Target, the DNA-binding transcriptional regulator DicC (possibly one domain of it): MKKSEVLGYFGGVVKTAAALGTSKTTVSMWGEEVPWKWALLIQAVTAGALKYELHIPTVVIPGSDHNPPSNQRGIHENQA

Starting antibody Fv: VH: QVQLVESGPGRVKPSQTLSLTCTVSGDSISSPSDFWNWIRQPAGKELEWIGRITAFGFTQYNPSLKSRVTISVDRSKNEFSLTLNSVTAADTAVYFCGRFDLLRGEAYWGQGTLVTVSS VL: AIQMTQSPSTLSASVGDRVTITCRASQDLLFSVAWYQQKPGKAPKLLIYDASKLQSGVPTRFSGSGSGTEFTLTISSLQPDDFASYYCQQILVLTTFGRGTKVEIK

The two are predicted to dock like this:
Amino acid sequence: MKKSEVLGYFGGVVKTAAALGTSKTTVSMWGEEVPWKWALLIQAVTAGALKYELHIPTVVIPGSDHNPPSNQRGIHENQA
Amino acid sequence: QVQLVESGPGRVKPSQTLSLTCTVSGDSISSPSDFWNWIRQPAGKELEWIGRITAFGFTQYNPSLKSRVTISVDRSKNEFSLTLNSVTAADTAVYFCGRFDLLRGEAYWGQGTLVTVSS
Amino acid sequence: AIQMTQSPSTLSASVGDRVTITCRASQDLLFSVAWYQQKPGKAPKLLIYDASKLQSGVPTRFSGSGSGTEFTLTISSLQPDDFASYYCQQILVLTTFGRGTKVEIK
């Protein structure tokens, strides 16, 4: 979840802070990515209009350096 | 301390509407980070999340119940409510209200109230 | 919707035993898991939040671990007060409870 998307949704730092019950300083201190707990709260407050995307674009599993990129779905397959 | 108390009829006839109120004391329904939840549990069975509301009226519902459920909040009375339409015997359960704080990992539950759906 | 597979469904144990309960999720939850204890006729009581953080007032024999898709609750030395049902809860996408684990006296 990118900070820029959140600020665009709420209409800037001040409105974002008010909507989340926090300070402008807290929102301003976020990096390019919103911290994960704030992202969960924002996803819930926006009813999923803003989604926290878990970072699983390519996952290196133990032993994956012996296998081609097709094994990069290993997290998905390890859910069992 | 924060206390939640469920109130409403203990018995509802099939096809009618179940209505419950959760009265909150010891704190206000005001913080955007607090979620006000309804959960139910049939006798000897699993917990089922029904839905939640924020102090500002944002609602989220369990997809399996969404067509029959409405949750509302009244900040002036410090209460939030559950409405479940078209009930059947499968809706017989203990109903809990709860305040869950996502940022702090806190959870407050009411004692629960039994609602029986029967003729 | 996120599926939570909790195991075992029932566990028989004696006072002093080490007890381990597992929850598996259908997708990555990061650390967004809580554990509850419930006794008959009572509301659930929060034990663990953020997968591993002990709630205030909970005995230190309770611990949580895991991240991603697999989470465990451990009771290091079971006490008489610990015979109860235990539930995991995910809070990442809406919320879902596991089906519970009943810990019974052997």
């Amino acid at each position: 979840m990118k900070k820029s998307e959140v600020l665009g949704y709420f209409g800037g730092v001040v409105k974002t802070a008010a909507a989340l019950g926090t300070s402008k300083t807290t929102v301003s201190m976020w990096g390019e990515e919103v911290p994960w707990k704030w992202a969960l709260l924002i996803q819930a407050v926006t009813a999923g209009a803003l989604k926290y995307e878990l970072h699983i674009p390519t996952v290196v599993i133990p032993g994956s350096d012996h296998n081609p990129p097709s094994n990069q779905r290993g997290i998905h397959e390890n859910q069992a | 301390q924060v206390q939640l108390v469920e109130s409403g009829p203990g018995r509802v006839k099939p096809s009618q509407t179940l209505s419950l109120t959760c009265t909150v004391s010891g704190d206000s329904i005001s913080s955007p980070s607090d979620f006000w939840n309804w959960i139910r549990q049939p006798a000897g069975k699993e917990l089922e999340w029904i839905g939640r509301i924020t102090a500002f009226g944002f609602t989220q519902y369990n997809p399996s119940l969404k067509s029959r459920v409405t949750i509302s909040v009244d900040r002036s009375k410090n209460e939030f409510s559950l409405t479940l339409n078209s009930v059947t015997a499968a809706d017989t359960a203990v109903y809990f209200c709860g305040r869950f704080d996502l940022l702090r990992g806190e959870a407050y539950w009411g004692q629960g109230t039994l609602v029986t759906v029967s003729s | 919707a996120i599926q939570m597979t909790q195991s075992p469904s029932t566990l028989s144990a004696s006072v002093g035993d080490r007890v381990t309960i597992t929850c598996r999720a259908s997708q990555d939850l990061l650390f967004s898991v809580a554990w509850y204890q419930q006794k008959p006729g009572k509301a659930p009581k929060l034990l663990i939040y953020d997968a591993s953080k002990l709630q205030s007032g909970v005995p230190t024999r309770f611990s949580g671990s895991g991240s991603g898709t697999e989470f465990t609750l451990t009771i290091s030395s079971l006490q008489p007060d610990d015979f109860a049902s235990y539930y995991c809860q995910q809070i990442l996408v809406l919320t879902t409870f596991g089906r519970g684990t009943k810990v019974e006296i052997k």

The site comprised helical residues within Ala18–Leu20, Trp36–Thr46 and Arg73–Glu77, along with Tyr9 and nearby loops, including Tyr52–His55. Antibody residues carry H: or L: for the heavy or light chain and are numbered sequentially along each; unprefixed residues are the target's. All structures and binding effects were computed, not measured. The starting Fv, which could not be placed reliably on DicC, was the first incumbent, or best design so far.

## Trial 1

H:p.Pro32His replaced a CDR-H1 proline whose contacts were unknown. The variant ranked level with the incumbent and was dropped. Its binding mode was equally uncertain.

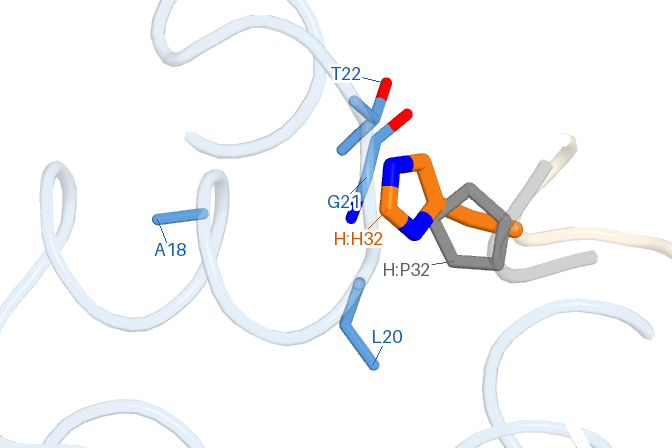
H:p.Pro32His near Ala18, Leu20, Gly21 and Thr22, with the old side chain gray, the new one orange and target residues blue. Here and below, any dashes link polar atoms that lie close in one sampled model; the discussion ignores those that don't recur across predictions.

## Trial 2

L:p.Phe31Trp enlarged a CDR-L1 aromatic with no known partner. No change in affinity was expected, and the incumbent stayed. The larger ring did not settle the pose.

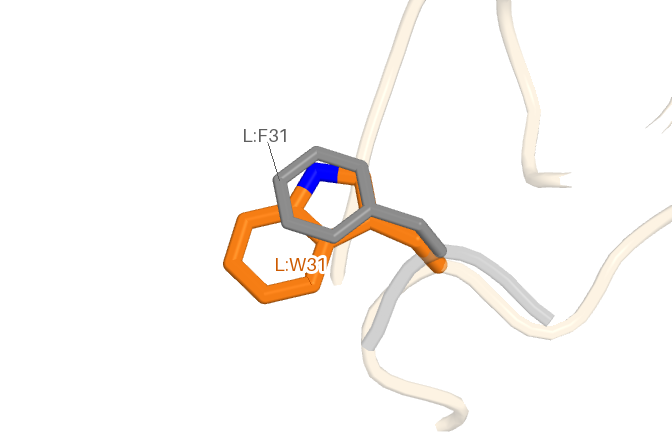
L:p.Phe31Trp, with no target residue close enough to draw.

## Trial 3

H:p.Phe35Tyr in CDR-H1 and H:p.Leu103Tyr in CDR-H3 replaced two hydrophobic residues, neither with assignable contacts. The pair underperformed in silico and was discarded. With the pose still unresolved, no contacts explained the loss.

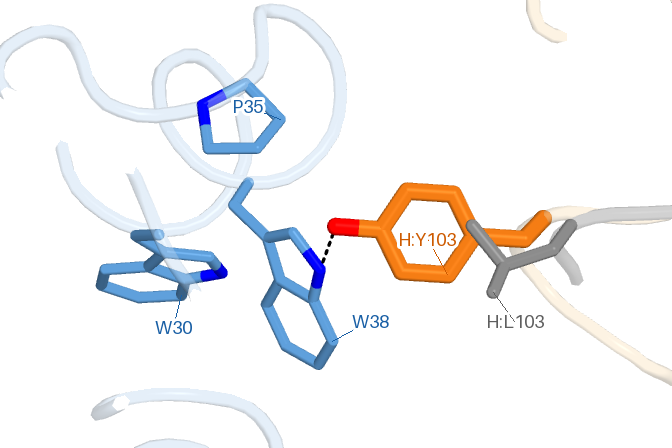
H:p.Leu103Tyr near Trp30, Pro35 and Trp38.

## Trial 4

H:p.Leu102Ile altered the branching of a CDR-H3 side chain that had no defined contacts. This replacement ranked higher and became the incumbent. A credible pose emerged, with H:Ile102 against Leu40. Branching nearer the backbone may have steadied the loop or suited this hydrophobic surface better.

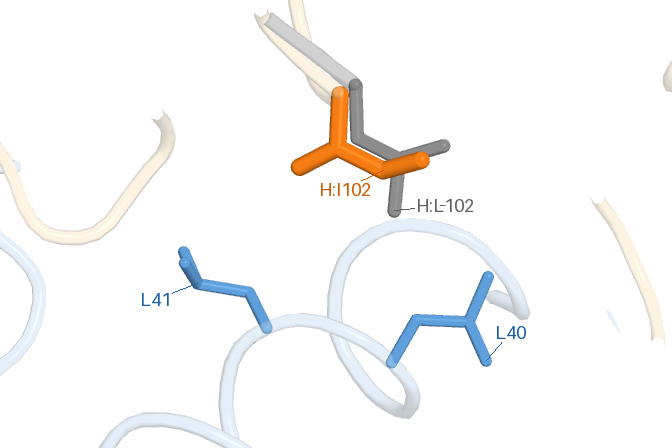
H:p.Leu102Ile beside Leu40 and Leu41.

## Trial 5

L:p.Lys53Ser removed a CDR-L2 charge that made no consistent target contact. The ranking held steady, as did the incumbent. The pose shifted, but serine found no partner either, suggesting a peripheral position.

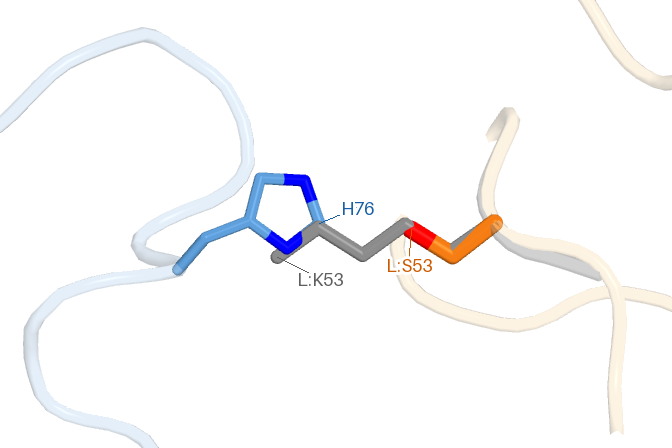
L:p.Lys53Ser near His76.

## Trial 6

L:p.Leu30Ser in CDR-L1 came with L:p.Leu92Phe in CDR-L3. Both leucines had rested against Trp36, and L:Leu92 also against Tyr52 and Leu54. Together the replacements were expected to reduce affinity, and neither was kept. The pose became unreliable again. Serine may have left Trp36 poorly covered, or phenylalanine may have fitted badly; the effects could not be separated.

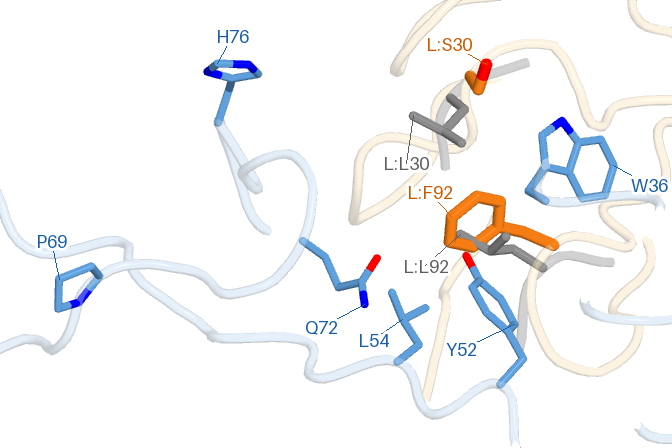
L:p.Leu92Phe and L:p.Leu30Ser with Trp36, Tyr52, Leu54, Pro69, Gln72 and His76.

## Trial 7

L:p.Gln27Ser shortened a CDR-L1 residue that grazed Leu54 and Pro57. It performed on a par with the incumbent in silico and was set aside. In a shifted pose, serine brushed only Leu54, so these glancing contacts probably contributed little.

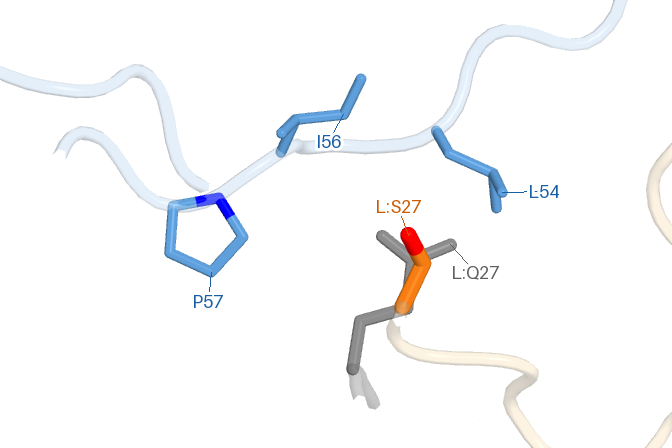
L:p.Gln27Ser near Leu54, Ile56 and Pro57.

## Trial 8

H:p.Phe58Gln in CDR-H2 was paired with L:p.Asp50Glu in CDR-L2. The phenylalanine had lain against Gln43, Ala44, Ala47 and Gly48, while the aspartate formed a salt bridge with Lys37. Expected affinity was essentially unchanged, and the incumbent remained.

In a different pose, H:Gln58 only skimmed Val45 and Ala47. L:Glu50 kept the salt bridge and leaned on Trp36 and Lys37, but approached the like-charged Glu77. Gains and losses may have cancelled.

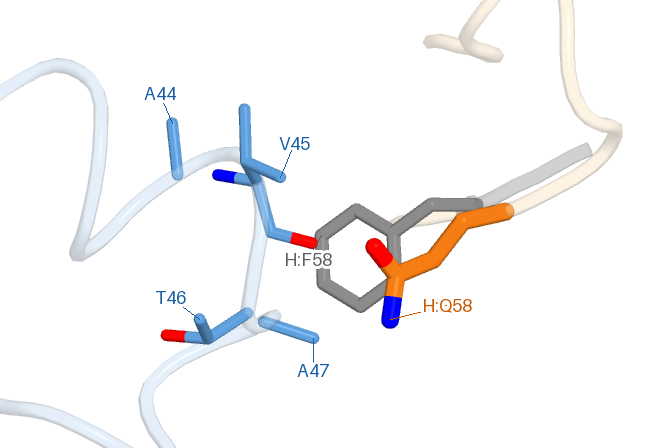
H:p.Phe58Gln beside Ala44, Val45, Thr46 and Ala47.

## Trial 9

H:p.Ser33Gln in CDR-H1 accompanied H:p.Phe56Ser in CDR-H2. The serine had made slight contact with Leu41, and the phenylalanine had no persistent partner. The variant outperformed the incumbent in silico and succeeded it.

The Fv adopted a different pose, with H:Gln33 hydrogen-bonded to the backbone of Leu20 and Gly21, while H:Ser56 stayed unengaged. Glutamine's longer reach to that backbone offered a plausible reason, although removing the phenylalanine could also have helped.

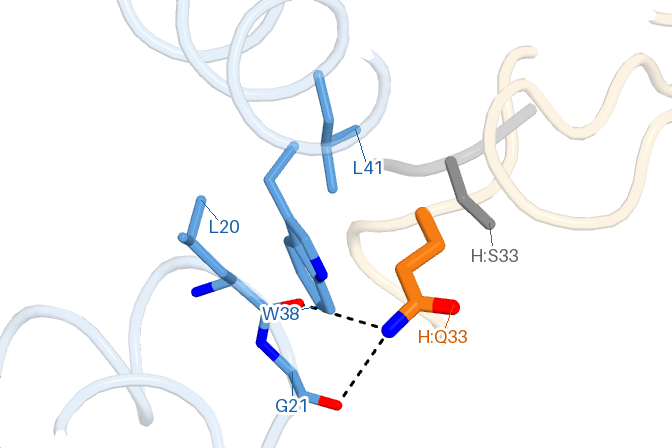
H:p.Ser33Gln with Leu20, Gly21, Trp38 and Leu41.

## Trial 10

H:p.Phe58Arg was combined with L:p.Leu92Tyr. In the incumbent's pose, H:Phe58 sat against Ala47, while L:Leu92 contacted Leu40 and hydrogen-bonded through its backbone to Gln43. The pair was expected to enhance affinity greatly and became the new incumbent.

H:Arg58 lay along Thr46 and Ala47 and hydrogen-bonded to the backbone of Val45 and Thr46. L:Tyr92 retained the leucine's interactions, extended over Tyr52 and Leu54, and hydrogen-bonded to the backbone of both. Elsewhere, H:Phe35 gained contact with Val45, H:Gln60 with Ala47 and H:Ile102 with Leu41, while L:Leu30 lost Tyr52.

Both new side chains probably helped by combining nonpolar contact with a hydrogen-bond donor. Arginine suits the exposed carbonyls at a helix end, and tyrosine has a hydroxyl that the phenylalanine of trial 6 lacked. Neither was tested alone.

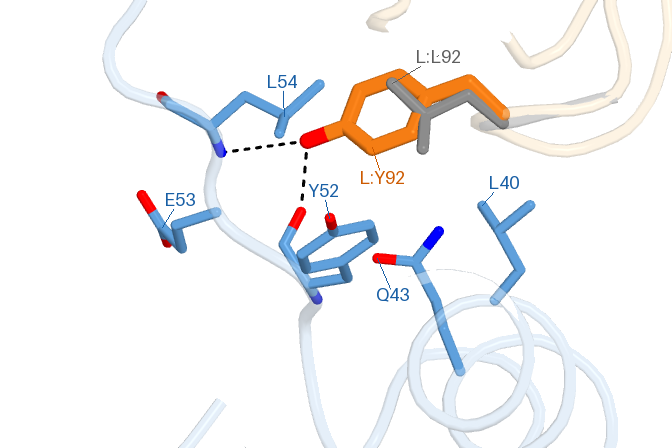
L:p.Leu92Tyr with Leu40, Gln43, Tyr52, Glu53 and Leu54.

## Trial 11

H:p.Pro32Ile was tested with L:p.Asp28Asn in CDR-L1. The proline had nestled against Ala19, Leu20 and Gly21; the aspartate touched Leu54 and formed a salt bridge with Arg73. This combination ranked lower and was rejected.

H:Ile32 kept Ala19 and Leu20 but lost Gly21, L:Asn28 kept only Leu54, and H:Arg58 no longer lay against Thr46. Losing the charge pair was a likely cost, though proline's compact ring may also have mattered in this pose.

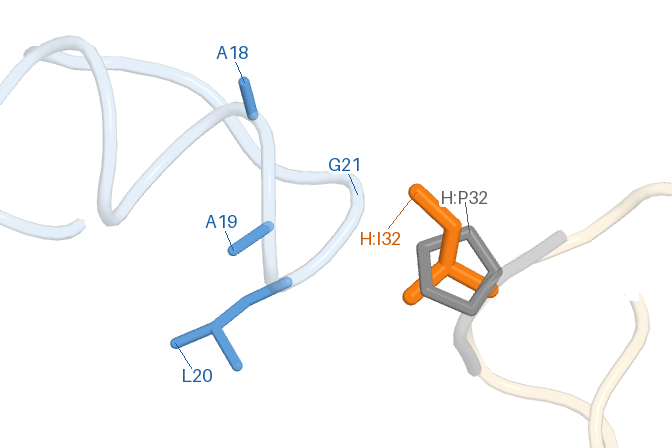
H:p.Pro32Ile beside Ala18, Ala19, Leu20 and Gly21.

## Trial 12

L:p.Ser32Ala in CDR-L1 and L:p.Val93Asn in CDR-L3 changed residues that lightly touched the target, the former at Trp36 and Leu40, the latter at Gln43. The design ranked about equally, leaving the incumbent in place. The same faint contacts persisted, suggesting that polarity mattered little at either position.

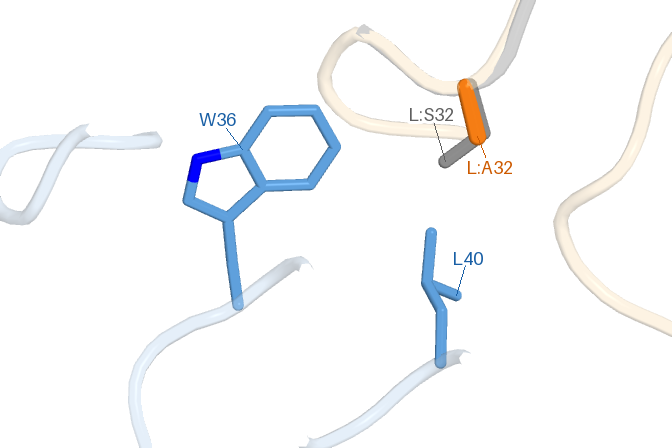
L:p.Ser32Ala near Trp36 and Leu40.

## Trial 13

L:p.Ile91Phe enlarged a CDR-L3 residue that just reached Leu40. No appreciable effect on affinity was expected, and it was not carried forward. The ring made fuller contact with Leu40 as the pose shifted. Extra bulk may have added little because H:Ile102 and L:Tyr92 already covered that leucine.

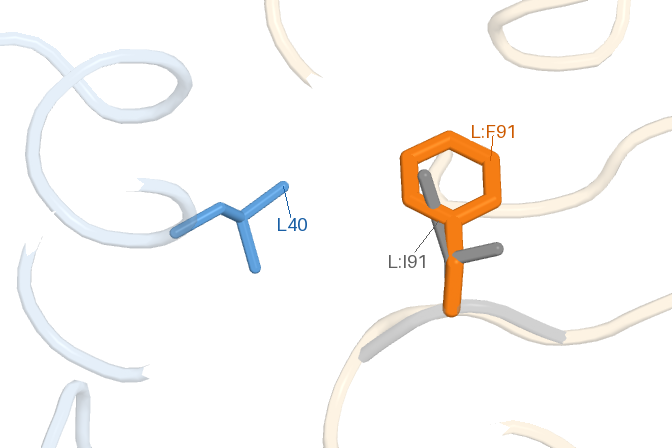
L:p.Ile91Phe beside Leu40.

## Trial 14

H:p.Gln33Thr and L:p.Tyr92Ala shortened two side chains that hydrogen-bonded to target backbone, at Leu20 and Gly21 and at Tyr52 and Leu54 respectively. The tyrosine also covered Leu40, Tyr52 and Leu54, and its backbone bonded to Gln43. The variant underperformed by a wide margin in silico and was discarded.

H:Thr33 touched Leu20 and Leu41 without the hydrogen bonds, and L:Ala92 kept only the Gln43 bond. As the pose shifted, H:Pro32 left Leu20 and Gly21, H:Arg58 lost its packing against Thr46, L:Ile91 moved onto Leu40, and L:Lys53 neared the like-charged Lys37. Two anchors were probably lost at once, with their shares unresolved.

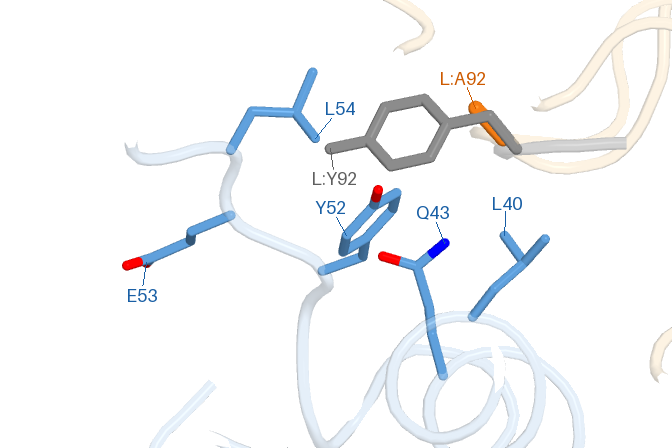
L:p.Tyr92Ala with Leu40, Gln43, Tyr52, Glu53 and Leu54.

## Trial 15

L:p.Phe31Lys was joined by L:p.Ser32Ala. The phenylalanine had leaned on Trp36, and the serine grazed Trp36 and Leu40. The result ranked alongside the incumbent, which was retained.

Both new residues preserved those contacts, while L:Leu30 gained Tyr52 and L:Lys53 drew close to Lys37. Lysine's aliphatic stem apparently stood in for the ring against Trp36.

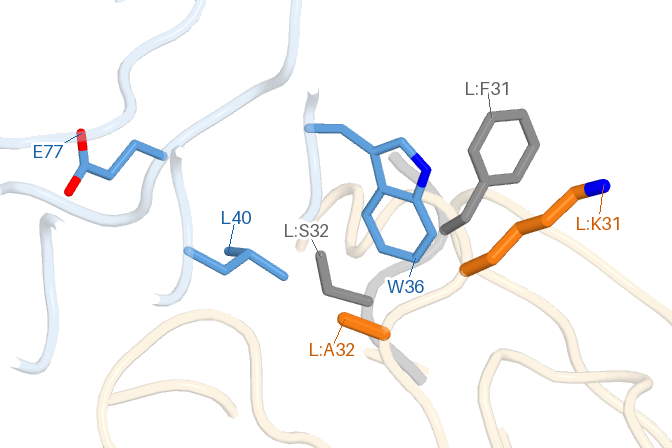
L:p.Phe31Lys and L:p.Ser32Ala with Trp36, Leu40 and Glu77.

## The final design and the target's preferences

The best design came from trial 10 and carried H:p.Ser33Gln, H:p.Phe56Ser, H:p.Phe58Arg, H:p.Leu102Ile and L:p.Leu92Tyr. It ranked far higher than the start, with a confidently predicted interface.

Final Fv: VH: QVQLVESGPGRVKPSQTLSLTCTVSGDSISSPQDFWNWIRQPAGKELEWIGRITASGRTQYNPSLKSRVTISVDRSKNEFSLTLNSVTAADTAVYFCGRFDILRGEAYWGQGTLVTVSS VL: AIQMTQSPSTLSASVGDRVTITCRASQDLLFSVAWYQQKPGKAPKLLIYDASKLQSGVPTRFSGSGSGTEFTLTISSLQPDDFASYYCQQIYVLTTFGRGTKVEIK

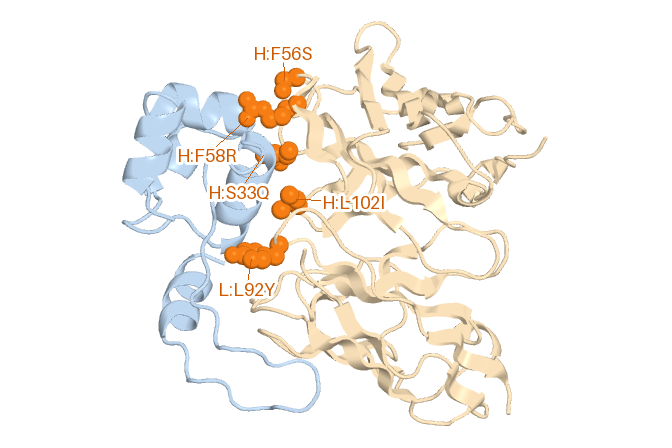
The final complex, with the target pale blue, the binder pale orange and side chains that differ from the start as orange spheres.

The predictions favored a hydrophobic center. H:Ile102, the only gain isolated by a single replacement, covered Leu40 and Leu41. H:Leu103 met Lys37, Trp38 and Leu41, and both residues hydrogen-bonded to Lys37 through their backbones. H:Phe35 covered Leu41, Ala44 and Val45, while L:Leu30 lay against Trp36, Leu54, Arg73 and His76.

Around that center, they favored long donors able to reach target backbone: H:Gln33 at Leu20 and Gly21, H:Arg58 at Val45 and Thr46, and L:Tyr92 at Tyr52 and Leu54. H:Pro32 fitted against Ala19–Gly21, and the acidic L:Asp28 and L:Asp50 paired with Arg73 and Lys37. Light-chain positions 27, 31, 32, 53, 91 and 93 tolerated the replacements tried without benefiting.

The changes to avoid, in these predictions, were all seen in pairs: shortening H:Gln33 and L:Tyr92, neutralizing L:Asp28 while replacing H:Pro32, combining L:Ser30 with L:Phe92, and, before any pose was established, placing tyrosines at H:35 and H:103.